Student: The target is a ferrous iron transporter FeoA-like domain-containing protein from Anaerotignum, possibly just one domain of it, and the binder is an antibody Fv.

Target: MEGSMLLSEVPLGQSCQVVESHLLRLLDLGFCEESQVVPLYTCPWGGTRLYHVKQTRIALRDSDAAQIQVKAVE

Starting design: VH: EVQLVESGGGLMRPGGSLKLSCAASGFTFSDFWMSWVRQTPEKRLEWVAYINPAGDVAYYADTEKGRFTISRDNAKNTLYLQLSSLKIEDTAMYYCVRDPNPKPPVAYWGQGTSVTVSS VL: DIKMTQSPSSMYASLGERVTFTCKASQDISKYLSWFQQRPGKSPKTLIYRTSNLADGVPSRFSGSGSGQDYSLTISSLEYEDMGVYFCLQGDDPLVTFGGGTKLELK

Co-folded model of the target and the binder:
Amino acid sequence: MEGSMLLSEVPLGQSCQVVESHLLRLLDLGFCEESQVVPLYTCPWGGTRLYHVKQTRIALRDSDAAQIQVKAVE
Amino acid sequence: EVQLVESGGGLMRPGGSLKLSCAASGFTFSDFWMSWVRQTPEKRLEWVAYINPAGDVAYYADTEKGRFTISRDNAKNTLYLQLSSLKIEDTAMYYCVRDPNPKPPVAYWGQGTSVTVSS
Amino acid sequence: DIKMTQSPSSMYASLGERVTFTCKASQDISKYLSWFQQRPGKSPKTLIYRTSNLADGVPSRFSGSGSGQDYSLTISSLEYEDMGVYFCLQGDDPLVTFGGGTKLELK
């Protein structure tokens, strides 16, 4: 309720901004503080979603996306 | 009723190319991710590739890297798999699969088309 | 890639017996685990999705459970029509992978 949420919880199509991200691999992929991110699709079998970030599309496991704190944009 | 009918399999020599097709009916094809899955003569199941509803995002198994291309034609309700540089280990029954989504959360499998690669 | 291990490759059981299949993942897959049944000469059919949810039309004698790396499928009372091969699949990683399968034969 404090205006932040986990990236894994963002509804498809909703833009958000990274507040906190700790995993080096995710930082290297572009999930850094202030990055704009949009979840685009749920991949089949349910464990992964496709995200638009830094002009590219990255698949993240829900467990990895749950390590990224974001806030709604607009 | 959901139907997936694969075709285009056959007997090939190593190094050859083949294009598989899957005709889909009984559902809104453009709403679903679609996959190719193969079953080897040893009966092991191997995921080959899958493609999103729009047809612009695809994932491939590591072993298929660069040799196979998945595509779809939503106007024709048809899924394709282009097999290139065929190897003996590509011998398998190739299944067209409608991947799960939240409604419904289960996959549907076709009957398969057989690909045999031998010298 | 996430490796899925099913052992043994074959089981024998009698009608009415309780049968349990196991599937072990090489890492935590957060319950993104499906079970499939392949009857002789047929295509695979989904039994269970997301570890424990029965697909429509699947008899209630089937149940699934597990978490982390360890998952199981149970048939509470074996029926003749349950003969076939049972596969697990993980969907936690974008590169989905199958287990090697366990064949169930009538004793």

How does this design sit on the target?

Tutor: Every structure and binding outcome here comes from computation, with nothing measured at the bench. Numbering is sequential along the heavy chain (HC), light chain (LC) and target.

The Fv closes around the target loop running from C43 to G47. Target W45 lies among HC W47, P100 and A107 and LC S34, F36, L89 and V96, while target P44 meets HC W33, Y50 and D99. On the neighboring strands, target R57 forms a salt bridge with HC D56, and target R61 with LC D92.

Student: What does LC D92V do?

Tutor: It is predicted to be harmless, and the starting design remains the running best. Valine gives up this CDR-L3 position's salt bridge to target R61 but keeps the backbone hydrogen bond to target T48. LC Q27 gains a hydrogen bond to R61, which may compensate.

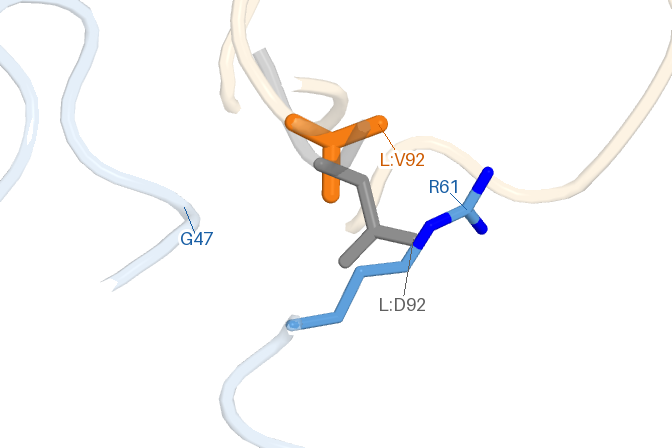
LC D92V is shown near target G47 and R61, with the old side chain gray, the new one orange and target residues blue. In every panel, a dashed line is a polar contact in that particular model; a bond that most other predictions lack is treated as absent in the text.

Student: What about LC Y32G?

Tutor: Computed binding goes down, so it is dropped. This CDR-L1 tyrosine lies against target G46 and G47 and hydrogen-bonds to the G46 backbone and target D62. Glycine has no side chain for either job, although the mutant's pose is too uncertain to say which contacts survive.

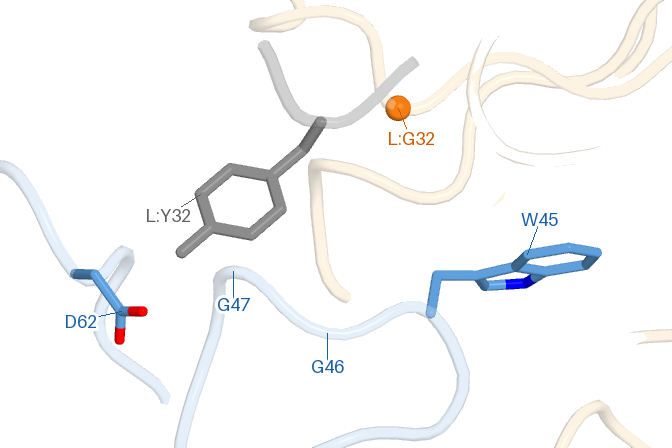
LC Y32G is shown with target W45, G46, G47 and D62.

Student: And HC D56E?

Tutor: Predicted binding holds steady, and aspartate stays. Both acids form the salt bridge from CDR-H2 to target R57, suggesting that the flexible arginine accommodates either length.

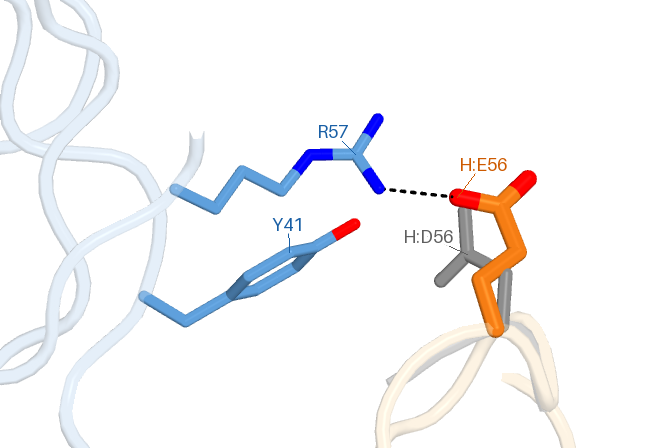
HC D56E appears beside target Y41 and R57.

Student: How does HC A107E fare?

Tutor: It is predicted to boost binding and becomes the running best. The CDR-H3 alanine touches target W45, whereas glutamate has no lasting contact with the target. Elsewhere, HC P53 comes against target Y41, and LC Y32 loses its hydrogen bond to the G46 backbone. The benefit may be indirect, since these contacts offer no clear explanation.

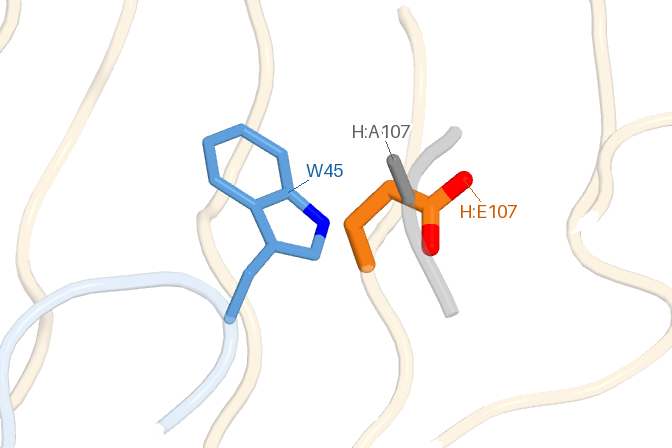
HC A107E is drawn with target W45.

Student: What happens with HC P100I?

Tutor: Computed binding hardly moves, so proline is retained. In the running best, this CDR-H3 proline touches target P44 and W45, while isoleucine touches only W45. A nonpolar side chain against the tryptophan may be sufficient here.

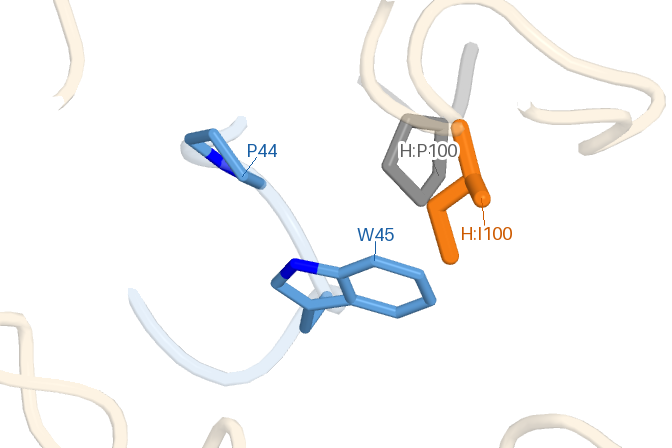
HC P100I is shown alongside target P44 and W45.

Student: And LC V96T?

Tutor: The prediction is neutral, and valine stays. Threonine has a similar branched shape and preserves this CDR-L3 contact with target W45, apparently without a penalty for its hydroxyl.

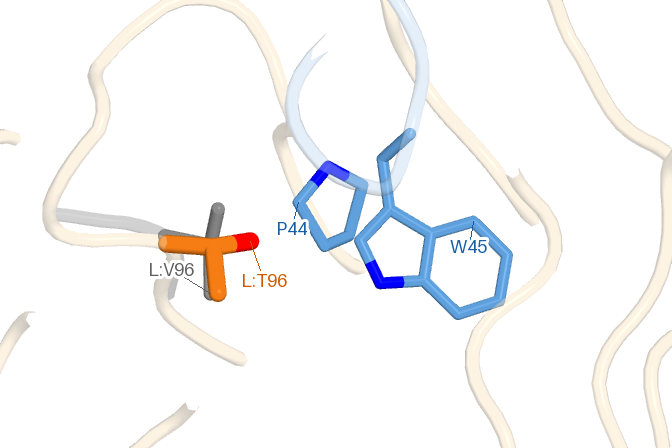
LC V96T appears with target P44 and W45.

Student: What comes of LC G91Y?

Tutor: It is predicted to be harmless but is not carried forward. The CDR-L3 glycine makes a backbone-to-backbone hydrogen bond with target G47; tyrosine instead rests against target W45. HC D99 gains a hydrogen bond to the W45 backbone. Meanwhile, HC W33 loses target C43, LC Y32 loses target G46, and the HC D56 salt bridge to target R57 disappears. The gains and losses seem to balance.

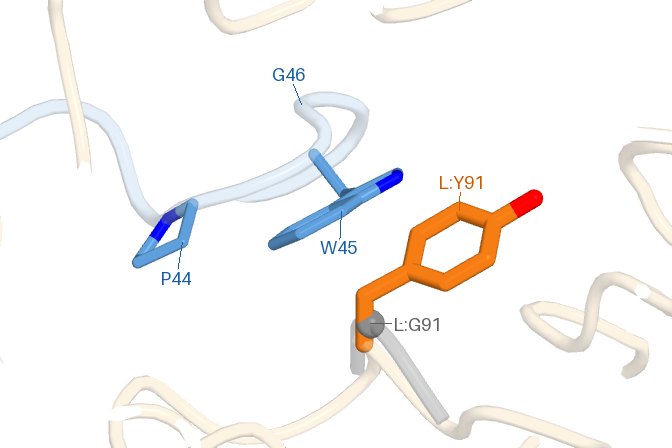
LC G91Y is shown with target P44, W45 and G46, the old binder overlaid on the new pose.

Student: What about LC Y32K?

Tutor: This is predicted to diminish binding, so tyrosine stays. Its ring covers target G46 and G47 while it hydrogen-bonds to target D62. Lysine could in principle pair with that aspartate, but the mutant has no reliable pose. Together with the glycine result, this suggests that a flat ring with a hydroxyl suits the exposed loop backbone.

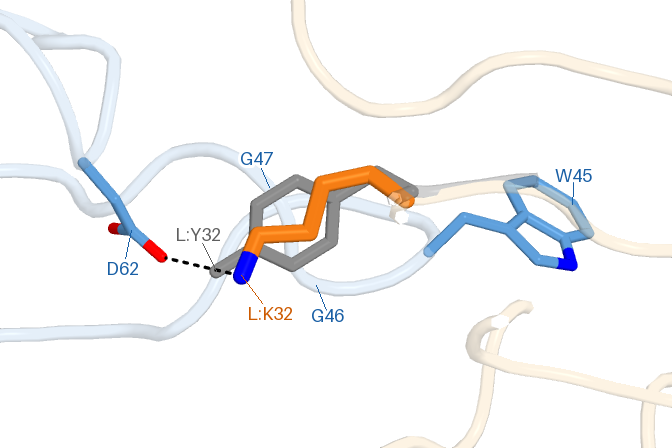
LC Y32K is drawn near target W45, G46, G47 and D62.

Student: And HC Y59M?

Tutor: Computed binding is about the same, leaving the running best unchanged. The CDR-H2 tyrosine rests on target A59, and methionine makes no persistent contact, so that interaction probably contributes little.

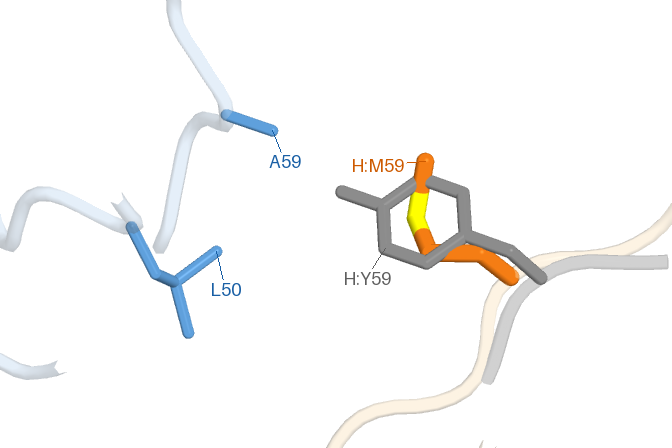
HC Y59M appears with target L50 and A59.

Student: How about HC S35W?

Tutor: It is predicted to be harmful and is discarded. The CDR-H1 serine only grazes target W45. Tryptophan presses against both P44 and W45, and LC T46 also reaches W45. More contact need not mean a better fit: the large ring may crowd the space that receives the loop.

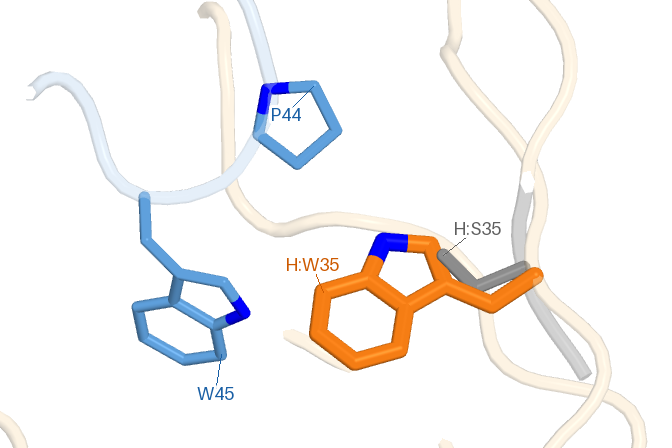
HC S35W is shown beside target P44 and W45.

Student: What does LC P94V do?

Tutor: Computed binding goes up, and this mutant takes over as the running best. Valine keeps the CDR-L3 proline's contacts with target T48 and A59 and adds a backbone hydrogen bond to T48. Unlike proline, valine has a backbone NH to donate, which plausibly explains the gain.

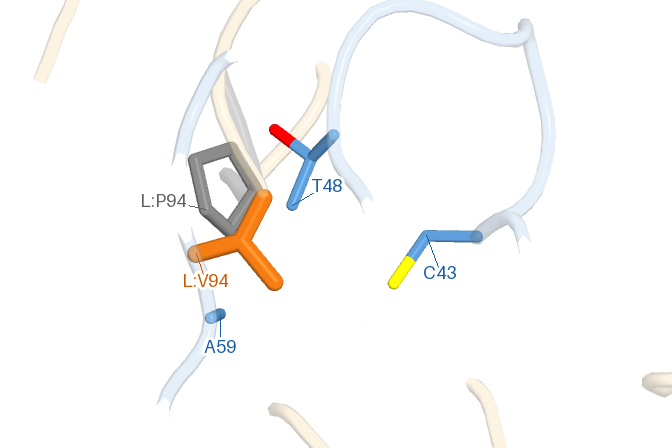
LC P94V is drawn with target C43, T48 and A59.

Student: And HC N101D?

Tutor: The substitution is predicted to be helpful and joins the running best. Neither residue at this CDR-H3 position stays in contact with the target, and HC W47 and LC S34 lose their contacts with target W45. The new charge might influence the shape of CDR-H3, but the contacts do not account for the result.

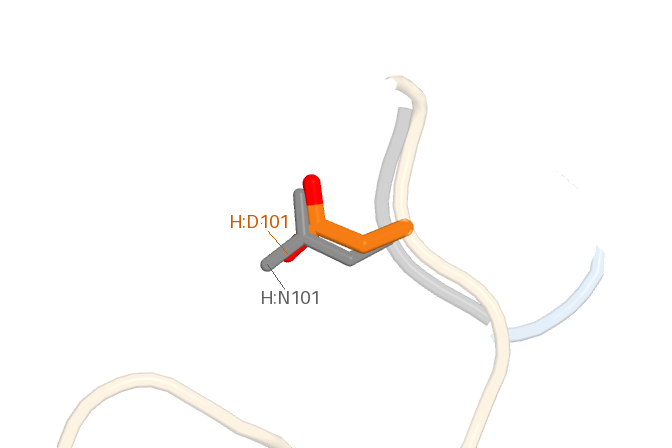
HC N101D is shown with no target residue close enough to draw.

Student: What does LC D92V do in this running best?

Tutor: Here computed binding goes down, so aspartate stays. Both residues touch target R61 and keep the backbone hydrogen bond to target T48. As before, valine loses the salt bridge and LC Q27 gains a hydrogen bond to R61. That exchange is neutral in the starting design, where D92 lacks the additional packing against R61, so the salt bridge may matter more in this setting. A substitution's effect can depend on the rest of the design.

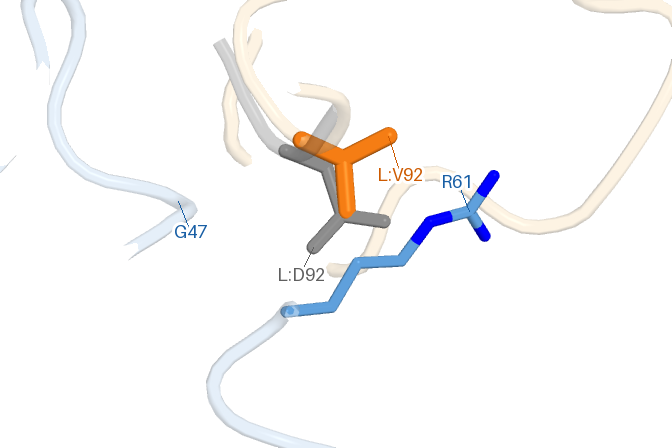
LC D92V appears near target G47 and R61.

Student: What about HC P104H?

Tutor: Predicted binding improves, making this the running best. Neither proline nor histidine holds a contact with the target. Removing proline could let CDR-H3 settle differently, though the contacts give no evidence for that.

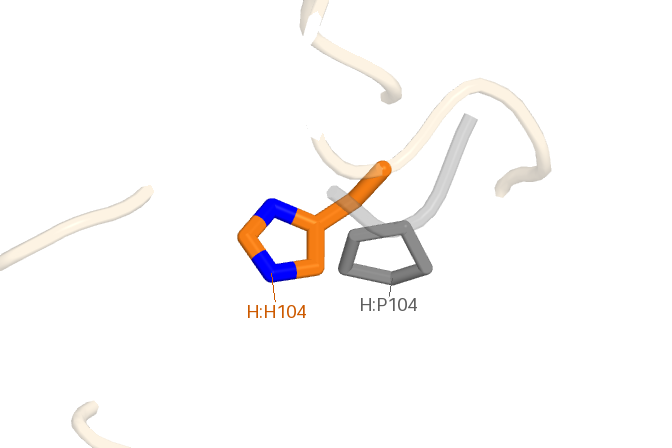
HC P104H is shown without target residues, as none is near enough.

Student: And HC Y50T?

Tutor: Computed binding falls sharply, and tyrosine is kept. Its ring in CDR-H2 sits against target P44, which threonine scarcely reaches. HC N52 also loses target Y41, and HC D99 loses target W45, while LC F36 gains W45 and LC V94 gains target C43. Aromatic rings stack well on proline, so removing this one probably unseats the loop.

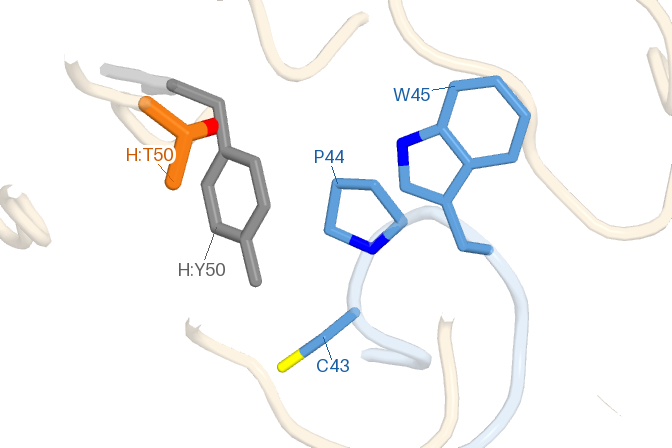
HC Y50T is drawn with target C43, P44 and W45.

Student: Which design is best overall?

Tutor: The one combining HC A107E, N101D and P104H with LC P94V. It is predicted to bind far better than the starting design, and its interface is modelled with confidence.

Final design: VH: EVQLVESGGGLMRPGGSLKLSCAASGFTFSDFWMSWVRQTPEKRLEWVAYINPAGDVAYYADTEKGRFTISRDNAKNTLYLQLSSLKIEDTAMYYCVRDPDPKHPVEYWGQGTSVTVSS VL: DIKMTQSPSSMYASLGERVTFTCKASQDISKYLSWFQQRPGKSPKTLIYRTSNLADGVPSRFSGSGSGQDYSLTISSLEYEDMGVYFCLQGDDVLVTFGGGTKLELK

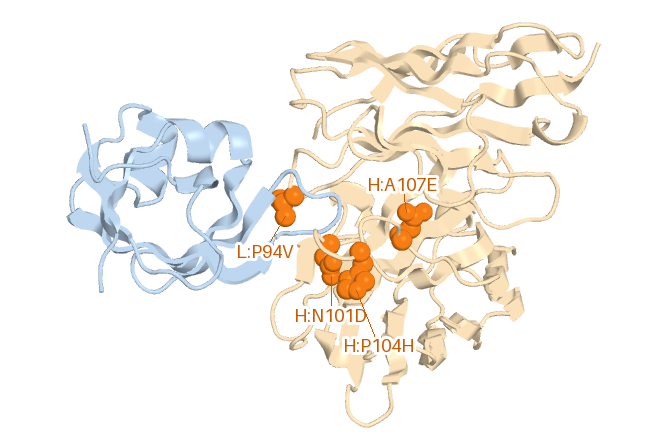
The whole final complex shows the target in pale blue, the binder in pale orange and side chains differing from the start as orange spheres.

Student: What does this target want from a binder?

Tutor: The predictions favor aromatic rings against its loop: HC Y50 on target P44, and LC Y32 over target G46 and G47, hydrogen-bonding to D62. HC W33 also covers target Y41, C43 and P44, though it is never varied. Around target W45, modest side chains suffice, with proline or isoleucine at HC 100 and valine or threonine at LC 96.

Along the strands, the predictions favor valine at LC 94, with its backbone bond to target T48, and aspartate at LC 92 facing R61. Either acid at HC 56 suits target R57. In CDR-H3 they favor HC D101, H104 and E107, none of which steadily touches the target. They argue against stripping the rings from HC 50 or LC 32, putting tryptophan's bulk at HC 35, or giving up the LC 92 salt bridge in the improved design.